The surface we are looking at is built mostly from beta strands, with exposed hydrophobic side chains in the middle and loops and acidic residues around the rim. It belongs to a putative bacterial gamma-glutamylcyclotransferase, and the binder covering it is a nanobody. All the structures here are computed, so every effect on binding is a prediction, not a measurement.

Here is the target: MERLFVYGTLAPGRSNHYVLEDISGNWEAATLTAYMLDEGWGLEQGFPGIVPSDEGKEVRGSVFSSDHLSEYWSMIDEFEGSDYQRVLVQVRIESDEVIEAYVYALAT

And here is the starting nanobody: QLQLVESGGGLVQAGGSLRLSCTASGSADIMGWFRQGPGKEREFVAVILVRTGRTYYVDSVKGRFTISRDNAKNTLYLQMNSLKSEDTAVYYCAAIRQIERSYYWYWGKGTRVTVSS

Here is the predicted structure of the unmutated complex.
Amino acid sequence: MERLFVYGTLAPGRSNHYVLEDISGNWEAATLTAYMLDEGWGLEQGFPGIVPSDEGKEVRGSVFSSDHLSEYWSMIDEFEGSDYQRVLVQVRIESDEVIEAYVYALAT
Amino acid sequence: QLQLVESGGGLVQAGGSLRLSCTASGSADIMGWFRQGPGKEREFVAVILVRTGRTYYVDSVKGRFTISRDNAKNTLYLQMNSLKSEDTAVYYCAAIRQIERSYYWYWGKGTRVTVSS
């Protein structure tokens, strides 16, 4: 079971959700603590970059949980591009439980 | 432990300029400036990605503030022009190291900027 936190267009009902549509799994609302940097990149959405931080602000998003994500990481990494990297973070779900998930954060 | 020492803060009239400096004791992957105004939470001002030199700014400072870095000296700068009273804050230098899959944040003690009208 692997998890992906999304705060942008990969989420259900958003413009790039099709990237994840063929992957079997479950969605739930979640929050992440991070600093969001500059919203102006990307014509349609203004994609913000995040840097995870315990001292950051609440970022609302969704967690996708799946037993099949390992088969798709290369495709998702390619879609996100070289400005982002996949890192493990702690997120809070609606039950108030803290779980681990990957997120695409600004690449170093 | 990475150490960060800010300098350059002070009192300045609205419309004026200041240049902040931050000297780092070692390398980082991301460096930046954050600020905390009276009664406010600490907020993002500007960052620079050390490897690529790409910069990001909060909208309220775009066109007025410029972040830059001297790689040889491990020194980060913030040139602040056309200062406004709302820029009054303690400015913190920040550095971020990515180690394995975690981001580690390091902060300076801050330098105070007061913009008078």

Residues are numbered sequentially along each chain, without an antibody scheme. At the start, binder Phe34, Phe44 and Val47 cover target Tyr35 and Leu37, while Ile96, Tyr103 and Trp105 from the third binding loop gather around target Val51. At the edges, binder Arg42 and Arg54 form salt bridges with target Glu55 and Asp83. Each mutant is made from, and compared with, the best design so far, which we call the reference.

We begin with p.Tyr103Met, which is predicted to bind worse. The tyrosine rests against target Val51, Pro52, Val87 and Ala105, and hydrogen bonds to Gln85 and the Leu106 backbone. The mutant cannot be placed reliably, so we can only infer that a flexible chain replaces that ring poorly.

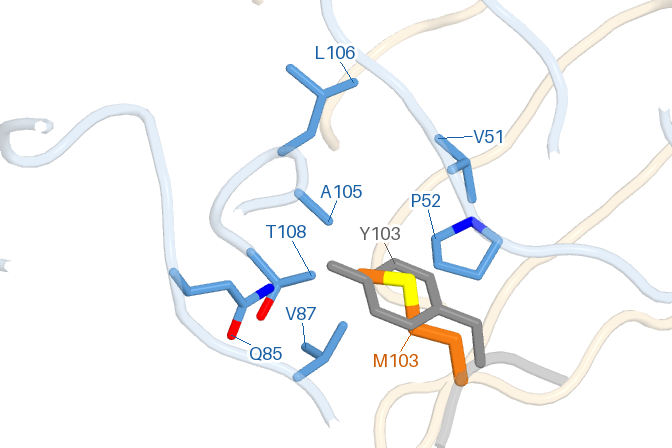
Here is p.Tyr103Met near target Val51, Pro52 and Val87, with the old side chain gray, the new one orange and target residues blue. Each close-up shows one of several predicted models, with close polar atoms joined by dashes; some don't hold up in repeat predictions, and the text doesn't count them.

With p.Trp105Pro, predicted binding is essentially unchanged. Tryptophan lies against target Tyr35, Val51 and Ser53 and hydrogen bonds to the Pro52 backbone. Proline meets target Leu37 instead, but the nanobody sits differently, so this says little about proline in the original arrangement. We keep the starting design.

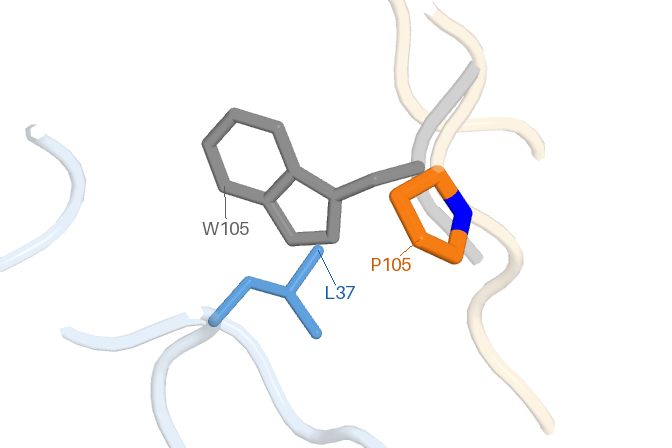
Target Leu37 appears with p.Trp105Pro, the old binder overlaid on the mutant's pose.

The pair p.Val47Phe and p.Gln98Ser is predicted to impair binding. In the reference, Val47 touches target Leu37, and Gln98 hydrogen bonds to target Gln85 and Thr108. Phenylalanine may crowd its site, or serine may fall short of its partners, but we have no dependable structure and cannot separate the two.

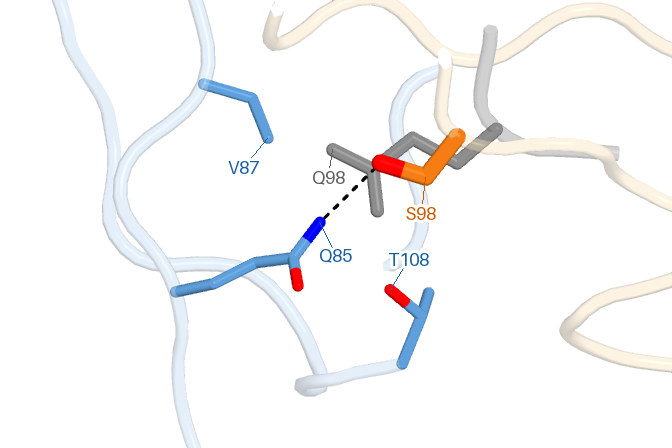
This is p.Gln98Ser beside target Gln85, Val87 and Thr108.

Next comes p.Tyr103Phe, and predicted binding is improved. The ring stays against target Val51, Pro52 and Val87, although both hydrogen bonds go, as does the salt bridge from binder Arg42 to target Glu55. A buried hydroxyl must shed its water, and perhaps its bonds do not repay that cost in this greasy patch. This mutant becomes the reference.

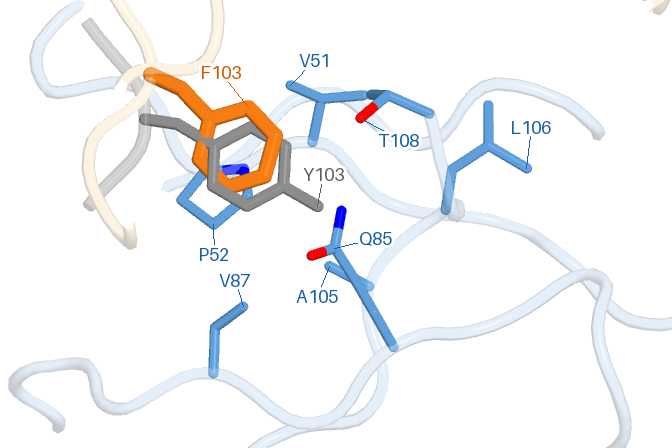
Target Val51, Pro52, Gln85 and Val87 surround p.Tyr103Phe.

For p.Gln98Leu, the predicted effect is about neutral. Glutamine's hydrogen bonds to target Gln85 and Thr108 give way to glancing contacts. Elsewhere, target Glu55 regains binder Arg42 but loses its bond to binder Trp107, and binder Arg101 pairs its backbone with target Leu88 while approaching the like-charged target Arg86. Gains and losses may cancel, and the reference stands.

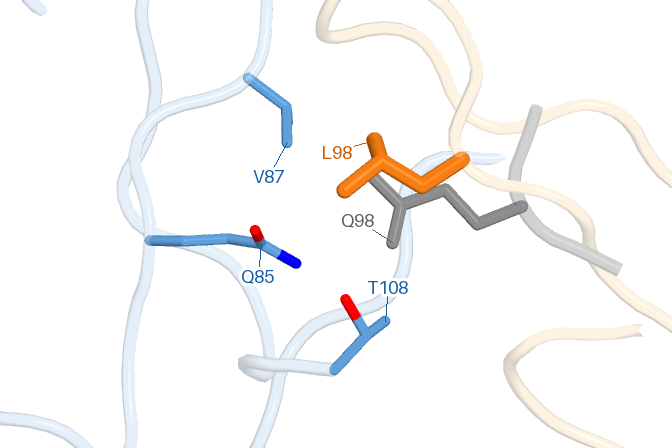
We see p.Gln98Leu with target Gln85, Val87 and Thr108.

The mutant p.Trp105Ala is predicted to bind far worse, and it yields no trustworthy complex. A methyl group presumably cannot replace the indole's broad contact with target Tyr35, Val51 and Ser53, and it offers no hydrogen bond to Pro52.

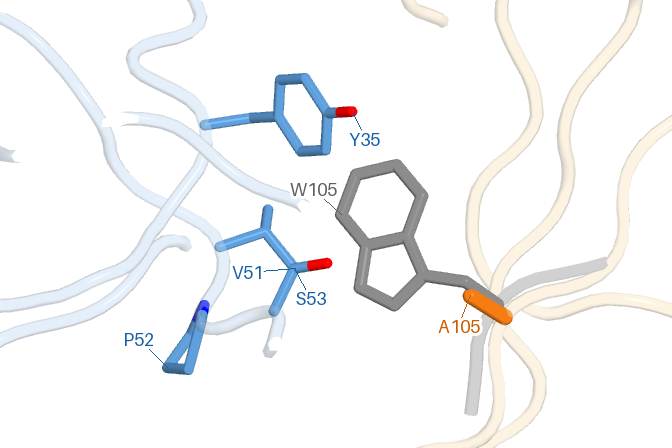
Overlaid on the earlier pose, p.Trp105Ala appears with target Tyr35, Val51, Pro52 and Ser53.

Together, p.Val47Arg and p.Tyr56Asn are predicted to improve binding. Arg47 keeps valine's contact with target Leu37, reaches Leu106 and adds a salt bridge to Asp38. Asn56 trades tyrosine's contact with target Leu106 for hydrogen bonds to Asp38 and the Leu37 backbone. Polar partners seem to suit this acidic edge, though neither mutation can take the credit alone. Both are carried forward.

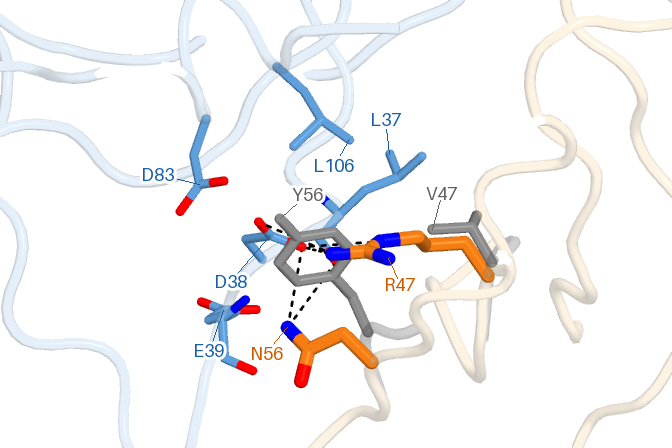
Both p.Val47Arg and p.Tyr56Asn are drawn with target Leu37, Asp38 and Leu106.

With p.Phe103Trp, predicted binding is sharply reduced. Phenylalanine fits against target Val51, Pro52 and Val87, whereas the tryptophan mutant finds no convincing placement. Recalling methionine, we can infer that this site prefers a single flat ring and has little room for a double one.

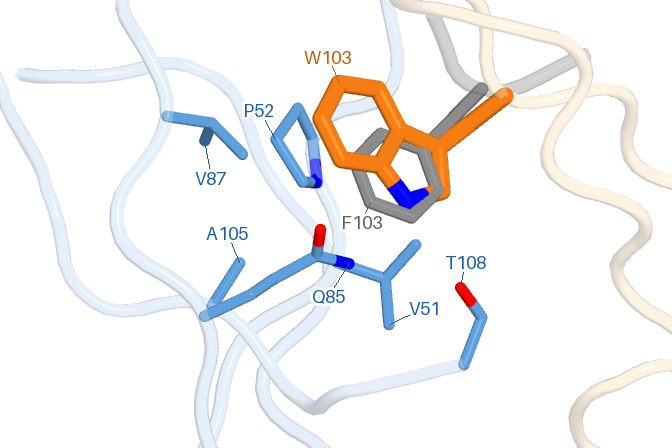
This view shows p.Phe103Trp among target Val51, Pro52 and Val87.

Combining p.Arg51Pro with p.Arg101Lys has a strongly negative predicted effect. Arg51 hydrogen bonds to the backbone of Thr108, the target's last residue, while Arg101 only grazes target Val87. Proline cannot supply that bond and may distort its loop, but with two mutations and an uncertain structure, the blame stays unassigned.

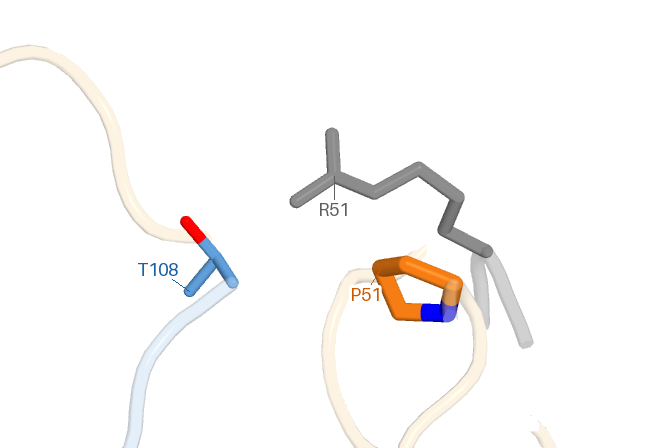
Target Thr108 is shown beside p.Arg51Pro.

Now take p.Trp105Phe, which is predicted to bind much worse. No reliable arrangement emerges. Phenylalanine has less surface for target Tyr35, Val51 and Ser53 and no ring NH for the Pro52 backbone, so aromatic character alone appears insufficient.

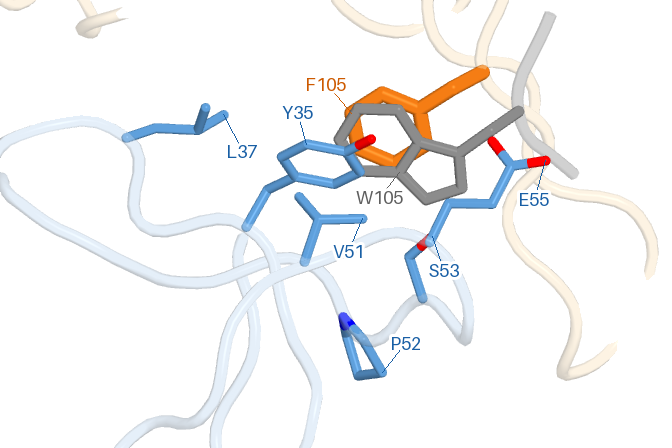
Here p.Trp105Phe is drawn with target Tyr35, Val51, Pro52 and Ser53.

For p.Ser102Arg with p.Trp105Pro, predicted binding is greatly reduced. Ser102 has no steady partner to lose, while Trp105 is closely engaged around target Val51 and Pro52. Losing the indole is a plausible cause, though it is not isolated here. Unlike the earlier proline mutant, this one finds no credible alternative position.

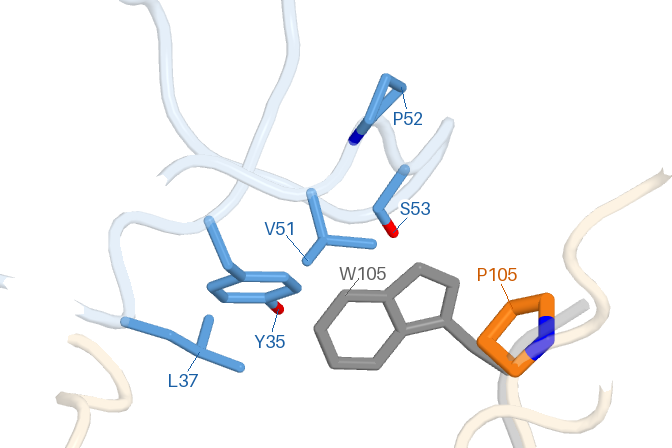
Superposed on the earlier pose, p.Trp105Pro is seen with target Tyr35, Leu37 and Val51.

On its own, p.Arg51Ser is predicted to impair binding severely. The mutant's contacts cannot be read with confidence, but serine is probably too short to reach the target's Thr108 backbone as arginine does. A positive charge may also suit the end of the target chain.

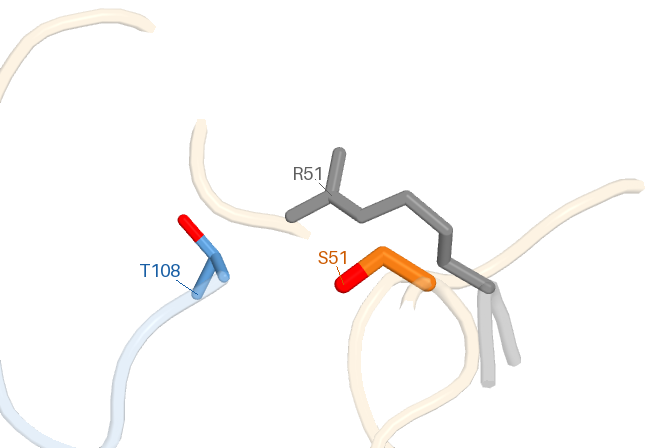
This is p.Arg51Ser next to target Thr108.

The predicted effect of p.Trp105Ile is strongly negative, with no well-defined complex. Isoleucine is hydrophobic, but its branched shape probably cannot mimic a flat indole against target Tyr35 and Val51, and its side chain cannot hydrogen bond to Pro52.

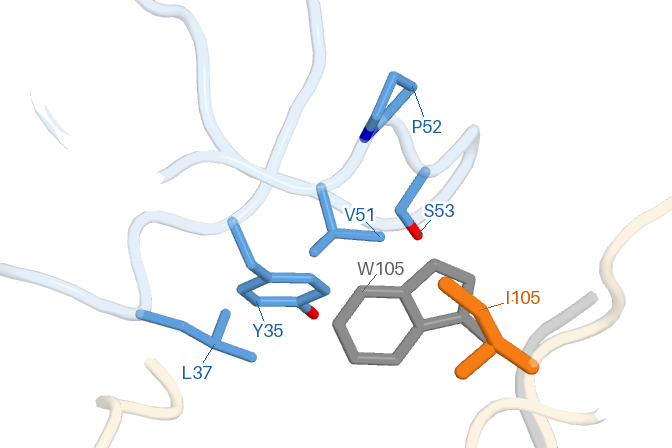
Target Tyr35, Val51 and Pro52 frame p.Trp105Ile, laid onto the earlier pose.

A mutant carrying p.Gln98His and p.Ser102Arg is predicted to bind better. His98 keeps a hydrogen bond to target Gln85 and leans against it, losing the bond to Thr108. Where serine had no partner, Arg102 lies along target Leu88 and forms a salt bridge with Glu100. Binder Arg42 exchanges a backbone bond with target Lys57 for the Glu55 salt bridge, and binder Arg101 pairs backbones with target Leu88, near Arg86. The wider interface may explain the gain, and both mutations enter the reference.

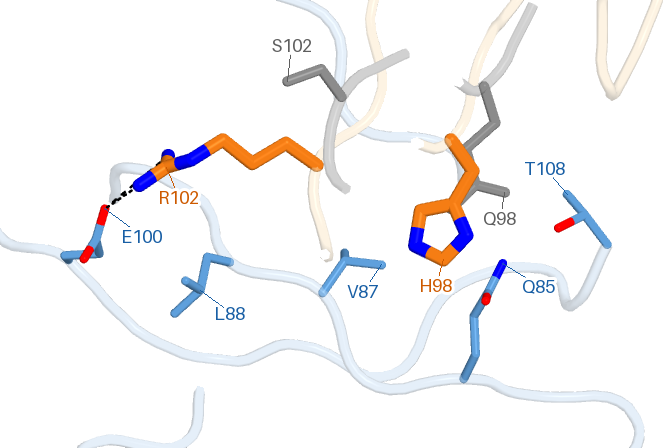
We see p.Gln98His and p.Ser102Arg with target Gln85, Leu88 and Glu100.

When p.Arg51Ser comes with p.Arg101Glu, predicted binding is reduced. Ser51 merely brushes target Thr108, without arginine's hydrogen bond. Glu101 keeps the backbone bond to target Leu88, removes the like-charge pairing with Arg86, touches Leu88 and Tyr102, and hydrogen bonds to the latter. Those contacts look helpful, so the serine, already costly alone, is the likelier cause.

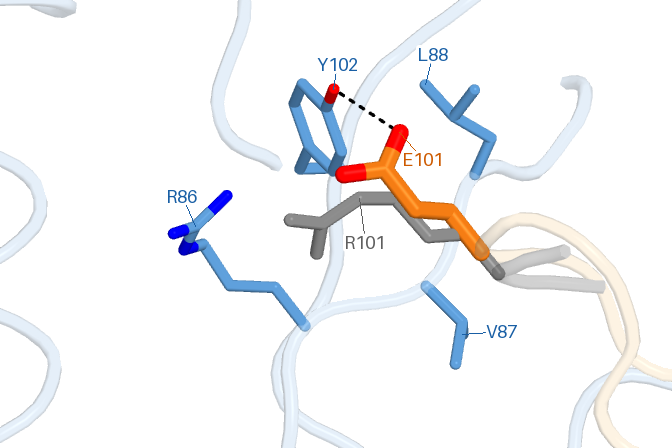
Target Arg86, Leu88 and Tyr102 accompany p.Arg101Glu.

The double mutant p.Leu49Tyr and p.Arg102Gln is predicted to bind far worse. Leu49 rests on target Leu106, where tyrosine may be too bulky, and neutral glutamine cannot keep Arg102's salt bridge to target Glu100. The modelled complex is unreliable, and either mutation could be responsible.

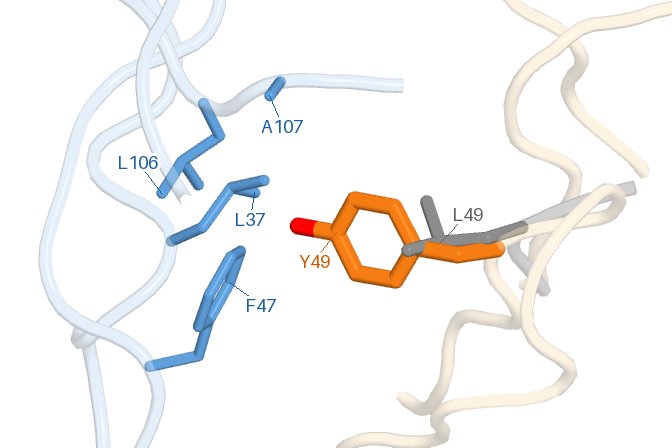
Here is p.Leu49Tyr among target Leu37, Phe47, Leu106 and Ala107.

Tried on the current reference, p.Trp105Phe is again predicted to impair binding greatly, leaving no secure placement. The added contacts around target Leu88 apparently cannot make up for the indole's fit against target Tyr35, Val51 and Ser53 and its bond to Pro52.

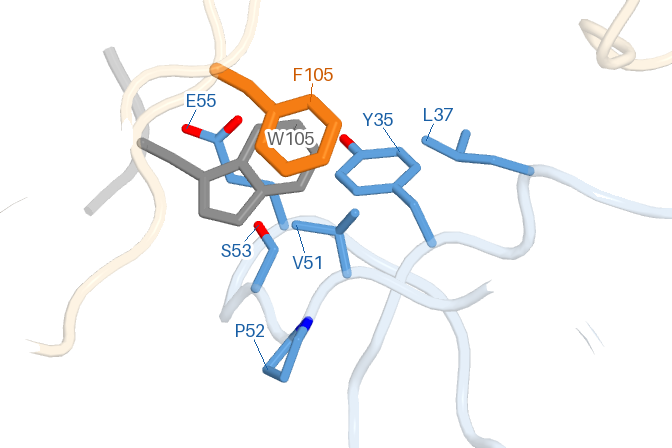
This close-up places p.Trp105Phe with target Tyr35, Val51, Pro52 and Ser53.

With p.His98Leu, the predicted effect is positive, and we have a new reference. Leucine gives up histidine's hydrogen bond to target Gln85 and only skims Gln85, Val87 and Thr108, while binder Phe103 loses touch with target Ala105. The contacts do not explain this gain. Leucine made little difference when it replaced glutamine earlier, so its value may depend on its neighbours.

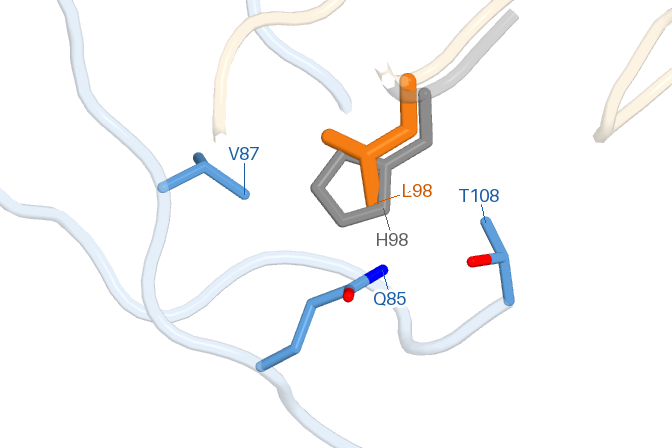
Target Gln85, Val87 and Thr108 are drawn around p.His98Leu.

For p.Leu49Ile plus p.Arg101Pro, predicted binding is much reduced. Ile49 turns light contacts with target Leu106 and Ala107 into firmer ones with Leu106 and Thr108, and binder Ile30 also reaches Leu106. Pro101 keeps the backbone bond and packing with target Leu88, but loses arginine's bond to the Arg86 backbone along with the charge repulsion. That lost bond or proline's rigidity may matter, though isoleucine cannot be cleared.

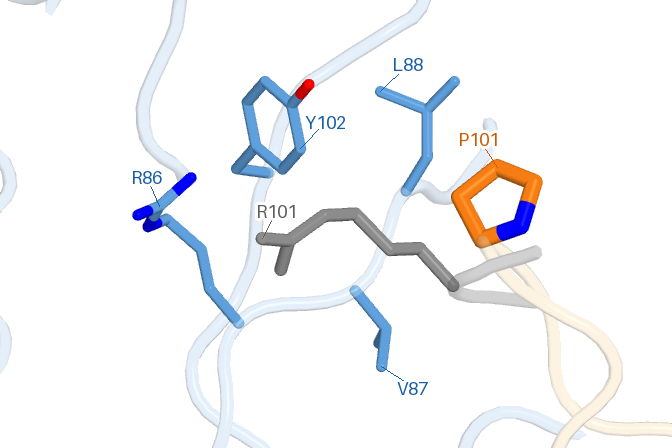
We see p.Arg101Pro beside target Arg86, Val87, Leu88 and Tyr102.

The best design overall therefore carries p.Val47Arg, p.Tyr56Asn, p.Gln98Leu, p.Ser102Arg and p.Tyr103Phe. It is predicted to bind far better than the start, with a confidently modelled interface.

Its sequence is: QLQLVESGGGLVQAGGSLRLSCTASGSADIMGWFRQGPGKEREFVARILVRTGRTNYVDSVKGRFTISRDNAKNTLYLQMNSLKSEDTAVYYCAAIRLIERRFYWYWGKGTRVTVSS

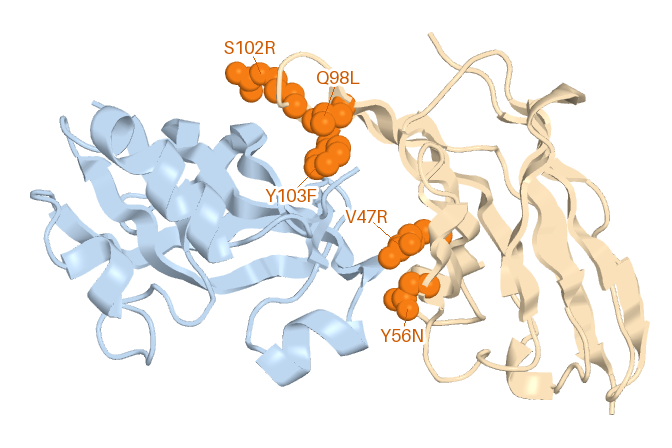
The whole complex has the target in pale blue and the binder in pale orange, with side chains that differ from the start as orange spheres.

So what does this target want? At the centre, the predictions favor two particular rings on the binder: Phe103 against target Val51, Pro52 and Val87, and Trp105 across target Tyr35, Val51 and Ser53, bonded to the Pro52 backbone. Around them, they favor polar side chains that reach the rim. Binder Arg51 holds the target's Thr108 backbone, binder Arg47 and Asn56 engage the stretch at target Leu37 and Asp38, and binder Arg102 reaches target Leu88 and Glu100, although those last three were only tested in paired mutations. Binder position 98 can be leucine and needs no hydrogen bond in the final setting.

The predictions argue against replacing binder Trp105, putting methionine or tryptophan at 103, or shortening Arg51. More tentatively, they discourage changing binder Leu49 or placing proline at 101. They favor a closely fitted hydrophobic centre, with complementary charges and backbone hydrogen bonds around its edge.